The target is a DUF4259 domain-containing protein from Corynebacterium.

Target sequence: MSSWDEDIFADEANVDFLDELADLEDEEIVAAVDDACALAVSGEAQTEEEQRNALAAATIAAIWAGAPFSAGEVVEDYPFIRDLAGSGSENLNENALELIEGVEEDYDLEPFIEALS

Starting antibody Fv, with its heavy chain (HC) and light chain (LC) each numbered sequentially: VH: EVQLVESGGGLVQPGGSLRLSCAASGFNFSRYVMNWVRQAPGKGLEWVGEINLKTKKYTTHYAESVKGRFTISRDDSKNSLYLQMNSLKTEDTAVYYCARSQKYLKNIFGKELENVPWGQGTTVTVSS VL: DIVMTQTPLSLSVTPGQPASISCKSSQSLLNKFGFTRLNWVLQKPGQSPQRLIYEVSNRYSGVPDRFSGSGSGTDFTLKISRVEAEDVGVYYCMQDLNGWTFGQGTKLEIK

Co-folded model of the target and the binder:
Amino acid sequence: MSSWDEDIFADEANVDFLDELADLEDEEIVAAVDDACALAVSGEAQTEEEQRNALAAATIAAIWAGAPFSAGEVVEDYPFIRDLAGSGSENLNENALELIEGVEEDYDLEPFIEALS
Amino acid sequence: EVQLVESGGGLVQPGGSLRLSCAASGFNFSRYVMNWVRQAPGKGLEWVGEINLKTKKYTTHYAESVKGRFTISRDDSKNSLYLQMNSLKTEDTAVYYCARSQKYLKNIFGKELENVPWGQGTTVTVSS
Amino acid sequence: DIVMTQTPLSLSVTPGQPASISCKSSQSLLNKFGFTRLNWVLQKPGQSPQRLIYEVSNRYSGVPDRFSGSGSGTDFTLKISRVEAEDVGVYYCMQDLNGWTFGQGTKLEIK
């Protein structure tokens, strides 16, 4: 059984999203992750793609906050997921936590929730 | 399989107190807002209140009819939900159910949500 | 407080015929994430309540496809395309946006 981070990062909409982030400077990556989470929490994520991107962004925020991850091959392809550890903010973590806690999927989400708390 | 089991009901005089318990199994109890719902004999369902997650500091909210008299608590280490009922009135006579909340994001990987049962209920009778 | 109003309060249906139950909320049930928090619950005689529909129109696993939910804004409908004997009971609409509020219930009987 695959983990939450393996599945959410492998989603087709999120592969495109990660490719877009990889083209940005570090400060812009952090801002884009923050924006994706904020868009969803505000109810402005209008498309299914935006909602899936927000869940990927929330997962990245959790990893930056110290969550363990199982998606090692993805992190090797997108090193900002690991390399920008500690770059999040209290506001990003609050938004990410709300998104992760809203997931009904039967995954072990506790490591991500603990990191964001 | 998800299971919710209420206990602690009984006969109590007006003005008395009673503590109900709900034992949860088959799901990660600590991830869900938990609720008490009651049903007076021959009447419809009435929400009693809720208790939130540890990450929301276990905040509680109550129906106006019970506010100040009832207290909801939880022990995540024991997968247990509690209802402390004080200053009981005859109109509190009901079957009391515990019920799990539903999350607001649906299954993004296409699976139907599992049907989460209510408990079987425990009967509280407030009578002289 | 959000008020939920159901009509009719009682319904008697010949087996195999359709049934329709209306539910009206006193205010929008849309949460900040864009989901409408309207649910349908069935209580069969002598049983605990059981869930049927979440977020207006989505069936829980194991709920027969003859049950369908629809609606928008403050007006919602539960339909049963072909009523069966096991469908008897009391149907409640319920909001879970802000606390929980149940409609009065609609008693479905077979005639």

All the structures and binding effects described here are computed predictions, and none has been measured.

Is binding to the target preserved when HC Asn28 is mutated to Arg?

Prediction: No, it's reduced. In CDR-H1, HC Asn28 only grazes target Glu110. Arg rests against target Asp108 and forms a salt bridge with it, but over in CDR-H3, HC Asn107 loses its packing against target Glu105. A salt bridge at the edge of an interface competes with water, so it may earn too little to offset changes elsewhere. The starting design remains the reference, the best design so far and the basis for the next step.

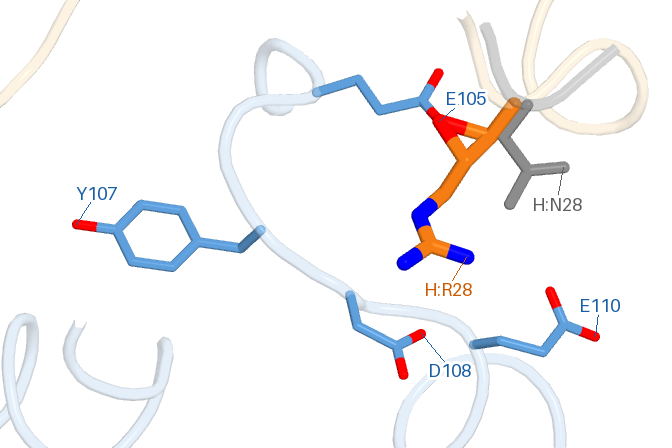
HC Asn28 to Arg near target Glu105, Tyr107, Asp108 and Glu110, with the old side chain in gray, the new one in orange and target residues in blue. These views use one predicted model apiece and draw its polar contacts as dashes; only those that persist from model to model count as bonds in the text.

Does pairing HC Asn107 to Val with HC Phe109 to Trp weaken or strengthen the binder's grip?

Prediction: It weakens it. In the reference CDR-H3, HC Asn107 lies against target Glu105. HC Phe109 nestles among target Trp4, Asp7, Ile8, Glu105 and Tyr107, and its backbone hydrogen-bonds to that same glutamate. The variant cannot be placed reliably on the target. Trp may be too bulky, or Val a poor substitute for a polar residue, but this step cannot separate the two. Neither is kept.

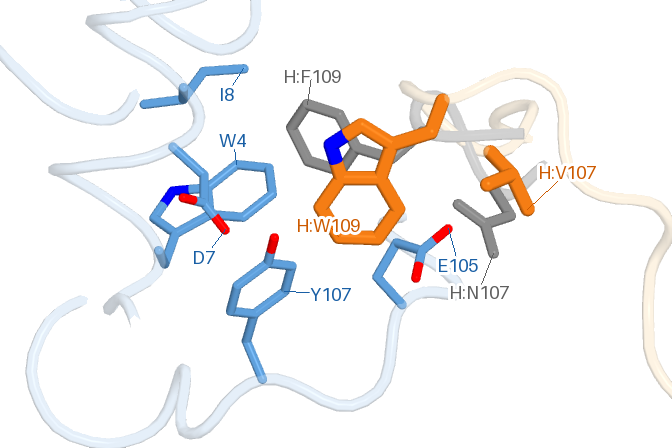
HC Asn107 to Val and HC Phe109 to Trp, with target Trp4, Asp7, Ile8, Glu105 and Tyr107.

With HC Phe109 to Ile and LC Lys32 to Phe, is binding tightened or loosened?

Prediction: Loosened a great deal, by the look of it. LC Lys32, in CDR-L1, makes a salt bridge with target Glu98 and a backbone hydrogen bond with target Gly43. Phe cannot supply that charge, while Ile at HC 109 removes the ring that meets target Trp4 and Tyr107. No dependable bound structure emerges, and either loss could be responsible. The reference stands.

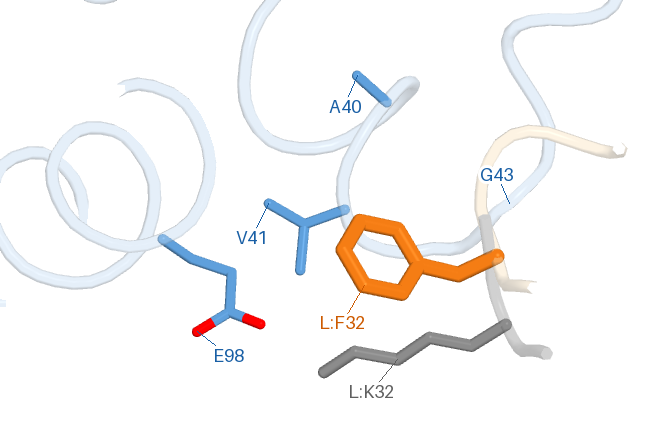
LC Lys32 to Phe, with target Ala40, Val41, Gly43 and Glu98.

Would you expect HC Lys106 to Leu, together with LC Phe35 to Leu, to help this binder engage the target?

Prediction: Yes, it should help. HC 106, in CDR-H3, has no lasting target contact as either Lys or Leu at this step. In CDR-L1, LC Phe35 brushes target Gln51, whereas Leu makes no consistent contact. Nearby, LC Phe33 gains a backbone hydrogen bond to target Gln51 and stops packing against target Val41 and Glu98. HC Asn107 also comes away from target Glu105.

These shifts don't clearly explain the gain, and neither mutation can be credited alone. Both are carried into the new reference.

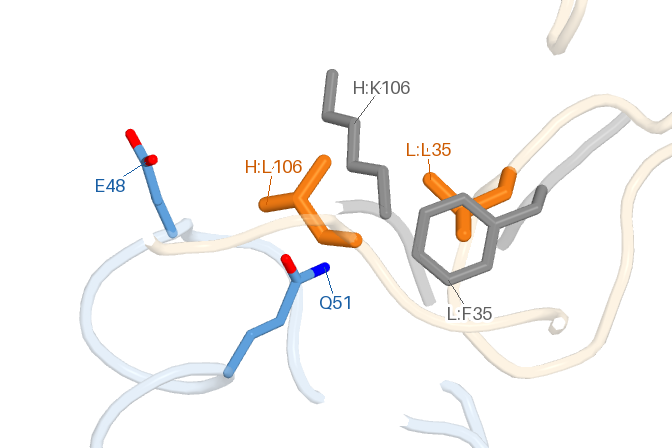
HC Lys106 to Leu and LC Phe35 to Leu, with target Glu48 and Gln51.

In terms of binding, is HC Leu105 to Thr an improvement or a regression over the reference?

Prediction: A large regression. HC Leu105, in CDR-H3, sits against target Leu99 and Gly102 and shares a backbone hydrogen bond with the glycine. The Thr variant has no convincing bound arrangement. Glycine leaves room on a helix surface for a partner's side chain, and the shorter, more polar Thr probably fills that space poorly. Leu stays in the reference.

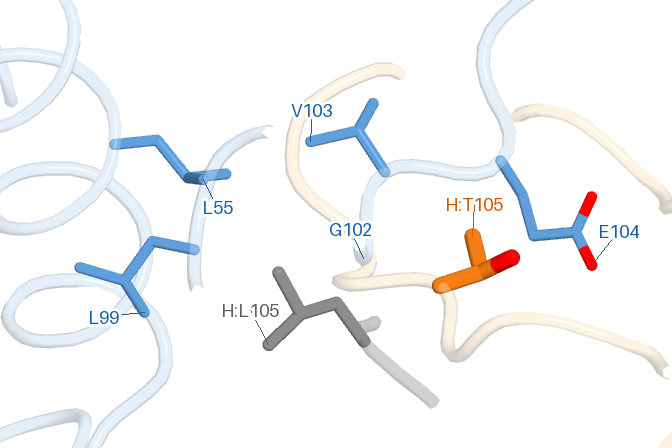
HC Leu105 to Thr, overlaid on the earlier design's pose, with target Leu55, Leu99, Gly102, Val103 and Glu104.

Is HC Leu53 to His expected to increase affinity for the target?

Prediction: No; a large decrease is expected. HC Leu53, in CDR-H2, makes only glancing contact with target Glu101, yet with His the binder's position becomes uncertain. So light a contact doesn't account for the drop. Perhaps Leu supports the shape of the binding loops in a way that a polar ring cannot. The mutation is dropped.

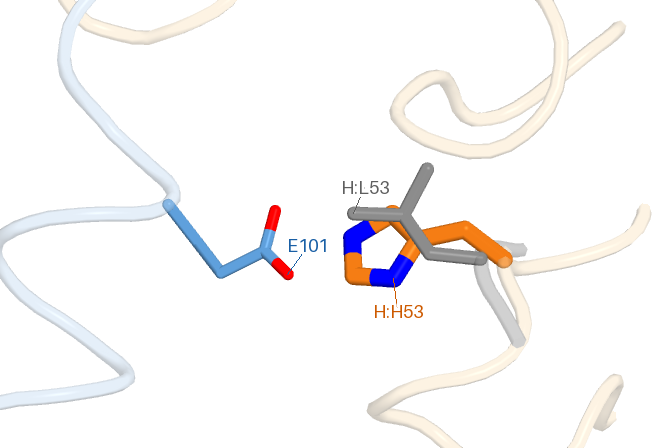
HC Leu53 to His, with target Glu101.

Is binding preserved in the HC Tyr32 to His variant?

Prediction: No, it's sharply reduced. HC Tyr32, in CDR-H1, just reaches target Glu104, and the His variant yields no trustworthy complex to compare. The larger Tyr ring may brace neighboring loops, or its hydroxyl may suit the nearby acid, but the contacts leave the cause open. The reference keeps Tyr.

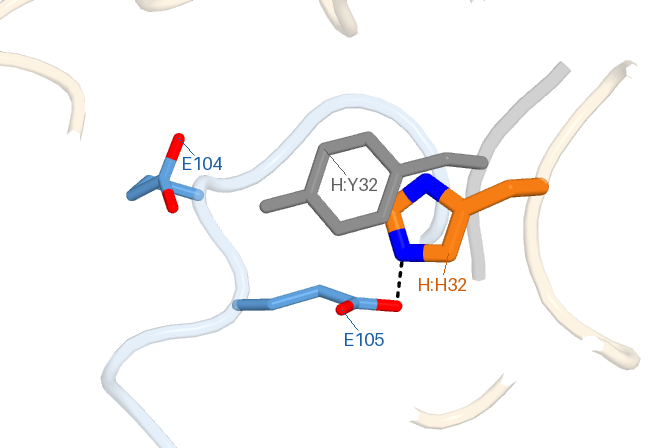
HC Tyr32 to His, with target Glu104 and Glu105.

Does HC Leu105 to Asn weaken or strengthen the grip on the target?

Prediction: It weakens it greatly. Asn is close to Leu in size, but it would put a polar amide where Leu covers target Leu99 and Gly102. As with Thr, no reliable binding mode appears. Together, the two results suggest that this patch needs a nonpolar partner. The reference is unchanged.

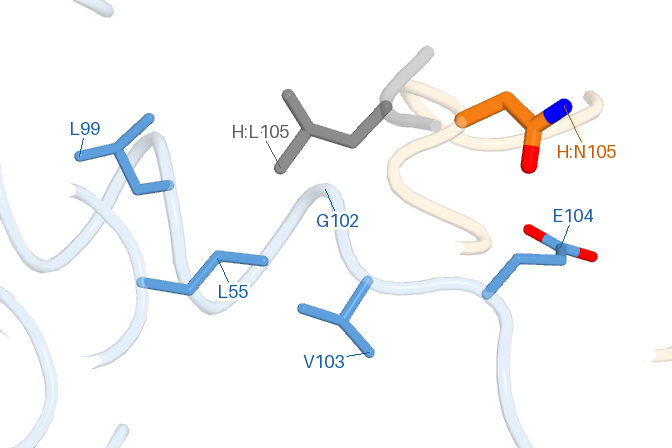
HC Leu105 to Asn, with target Leu55, Leu99, Gly102, Val103 and Glu104.

With HC Leu105 to Phe, is binding tightened or loosened?

Prediction: Tightened, by the look of it. Phe retains Leu's contacts with target Leu99 and Gly102, extends to target Leu55 and Val103, and adds a backbone hydrogen bond with target Glu104. A broad hydrophobic ring seems to fill this patch more fully, which fits the poor showing of Thr and Asn.

The surroundings adjust too. HC Tyr32 gains a hydrogen bond to target Glu104 as the backbone of HC Lys103 loses its own. HC Tyr104 trades its packing on target Gly102 and its bond to the backbone of target Glu98 for a backbone bond with that glycine. This variant becomes the reference.

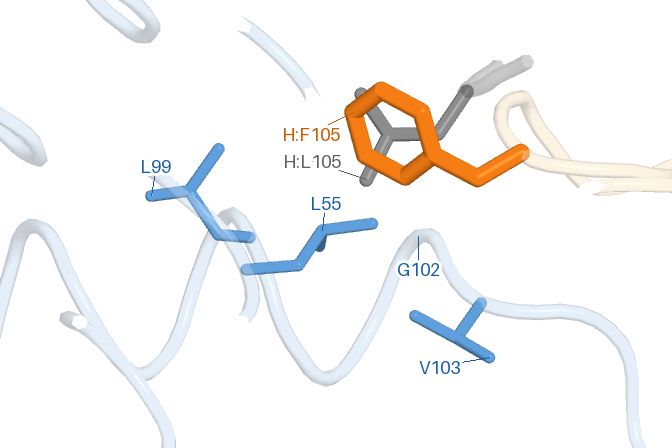
HC Leu105 to Phe, with target Leu55, Leu99, Gly102 and Val103.

Would you expect HC Thr55 to Asp to help the binder engage the target?

Prediction: No, it should hinder engagement severely. HC Thr55, in CDR-H2, leans on target Glu101 and hydrogen-bonds to it. Asp would replace a hydrogen bond donor with a negative charge right beside that glutamate. Repulsion is a likely explanation, though the variant's placement is too uncertain to show it. Thr is retained.

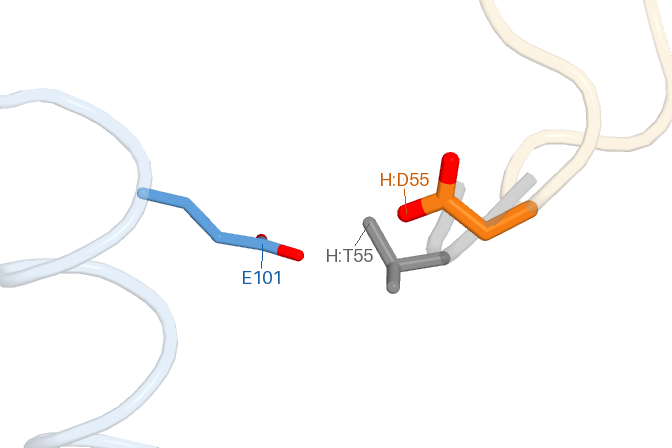
HC Thr55 to Asp, with target Glu101.

For binding, is HC Gln102 to Leu an improvement or a regression over the reference?

Prediction: An improvement. HC Gln102, in CDR-H3, has no persistent contact with the target, and Leu only skims target Glu104. Elsewhere, LC Lys32 gains a hydrogen bond to the backbone of target Val41. With so little direct contact, the benefit may come from how Leu settles the loop. The mutation joins the reference.

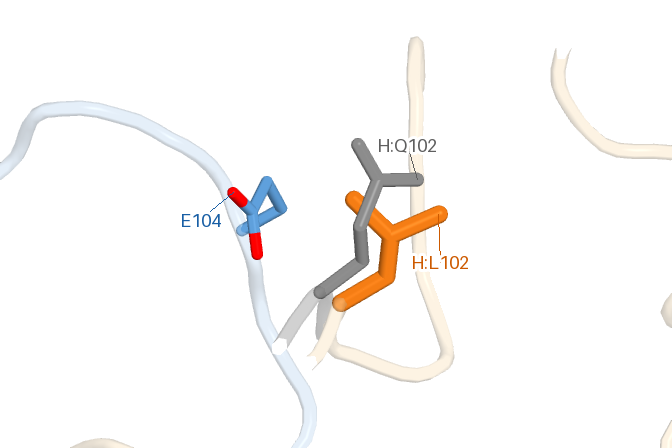
HC Gln102 to Leu, with target Glu104.

Are HC Phe109 to Lys and LC Phe33 to Leu together expected to increase affinity?

Prediction: No; a steep decrease is expected. In the reference, HC Phe109 fits against target Trp4, Asp7, Ile8 and Tyr107, while LC Phe33 touches target Leu99 and bonds through its backbone to target Gln51. Without these rings, there is no well-defined complex. Lys probably suits the largely hydrophobic site poorly despite the acids nearby, although the LC mutation may share the blame. Both are discarded.

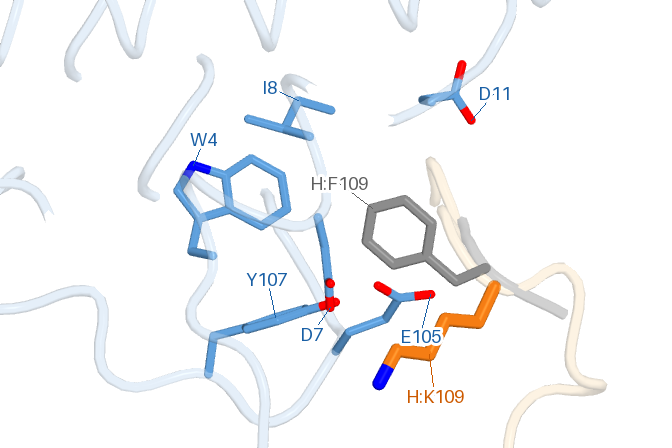
HC Phe109 to Lys, with target Trp4, Asp7, Ile8, Asp11, Glu105 and Tyr107.

Is binding preserved with HC Leu102 to Pro and LC Thr36 to Ile?

Prediction: Yes, essentially preserved. Pro gives up Leu's faint touch on target Glu104, and LC 36, in CDR-L1, has no stable target contact before or after. HC Lys56 gains a salt bridge with target Glu98, and HC Phe105 reaches target Gln51. Meanwhile, LC Lys32 swaps its bond to target Val41 for a backbone bond with target Ser42, and LC Phe33 loses its bond to target Gln51. The gains and losses appear to cancel, and neither mutation is carried forward.

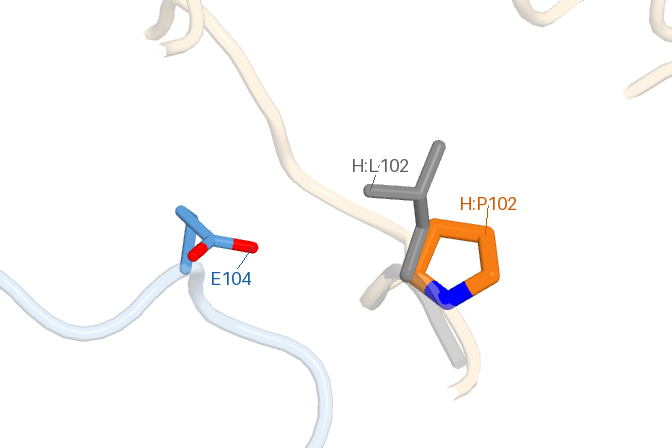
HC Leu102 to Pro, with target Glu104.

Does combining HC Leu102 to Val with HC Phe109 to Met weaken or strengthen the grip?

Prediction: It weakens it considerably. Val grazes target Glu104 much as Leu does. Met still meets target Asp7, Ile8 and Tyr107, and adds packing and a backbone hydrogen bond with target Glu105, but it misses target Trp4. Neighboring HC Ile108 also loses touch with target Trp4 and Val103. A flexible Met may hold this region less well than a flat ring, though a contribution from Val cannot be excluded. The reference stays as it is.

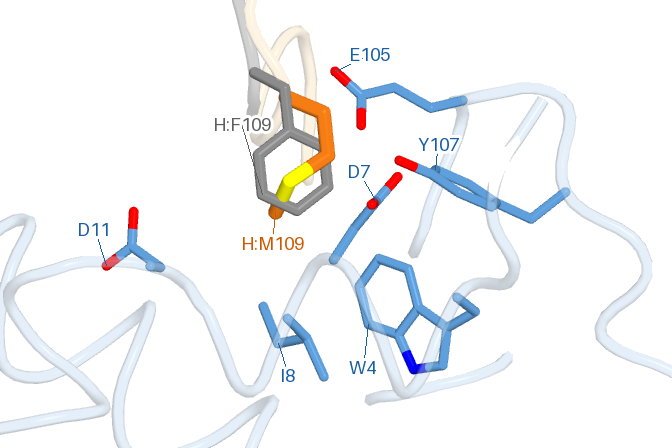
HC Phe109 to Met, with target Trp4, Asp7, Ile8, Asp11, Glu105 and Tyr107.

With LC Lys32 to Gln, is binding tightened or loosened?

Prediction: Seemingly neither. Gln keeps the hydrogen bond to the backbone of target Val41, but gives up the packing there and the salt bridge with target Glu98. LC Phe33 picks up a contact with target Ala40. The positive charge therefore looks dispensable when a polar donor takes its place. The reference keeps Lys.

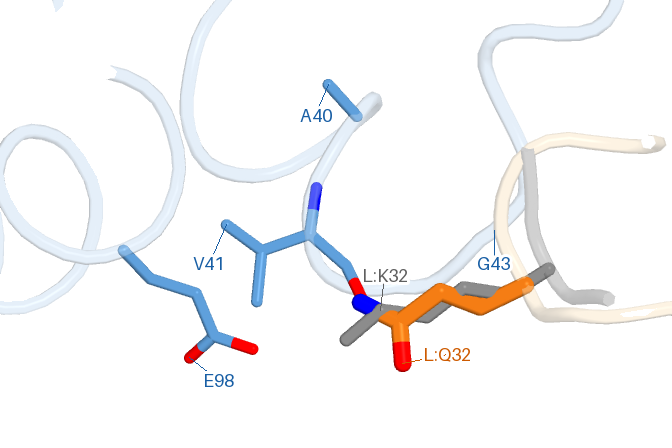
LC Lys32 to Gln, with target Ala40, Val41, Gly43 and Glu98.

The best design overall carries HC Gln102 to Leu, HC Leu105 to Phe, HC Lys106 to Leu and LC Phe35 to Leu. It is predicted to bind far better than the start, and its interface is modelled with confidence.

Its sequence: VH: EVQLVESGGGLVQPGGSLRLSCAASGFNFSRYVMNWVRQAPGKGLEWVGEINLKTKKYTTHYAESVKGRFTISRDDSKNSLYLQMNSLKTEDTAVYYCARSLKYFLNIFGKELENVPWGQGTTVTVSS VL: DIVMTQTPLSLSVTPGQPASISCKSSQSLLNKFGLTRLNWVLQKPGQSPQRLIYEVSNRYSGVPDRFSGSGSGTDFTLKISRVEAEDVGVYYCMQDLNGWTFGQGTKLEIK

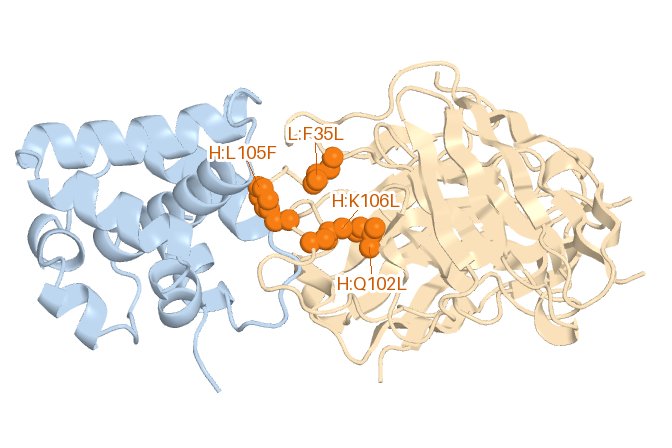
The whole final complex, with the target in pale blue, the binder in pale orange and the side chains that differ from the start as orange spheres.

What this target wants, according to the predictions, is chiefly a hydrophobic CDR-H3 secured by backbone hydrogen bonds. They favor Phe at HC 105, covering target Leu55, Leu99, Gly102 and Val103. They also favor keeping HC Ile108 and HC Phe109 against target Trp4 and its neighbors. Every variant that replaces HC Phe109 fares worse, although each carries a second mutation. Leu is favored at HC 102, and as a pair at HC 106 and LC 35, with HC Leu106 resting on target Glu104 in the final model.

Around that core, the favored design meets the target's acids with hydrogen bond donors and positive charges. HC Thr55 and HC Lys103 engage target Glu101, HC Arg100 pairs with target Glu104, and HC Arg31 pairs with target Glu110. At LC 32, either Lys or Gln serves.

The predictions argue against small polar residues at HC 105, an acid at HC 55, and His in place of HC Leu53 or HC Tyr32, however light their contacts look. They also caution against adding charge just because the target is acidic: Arg at HC 28 makes a new salt bridge and is still predicted to bind less well.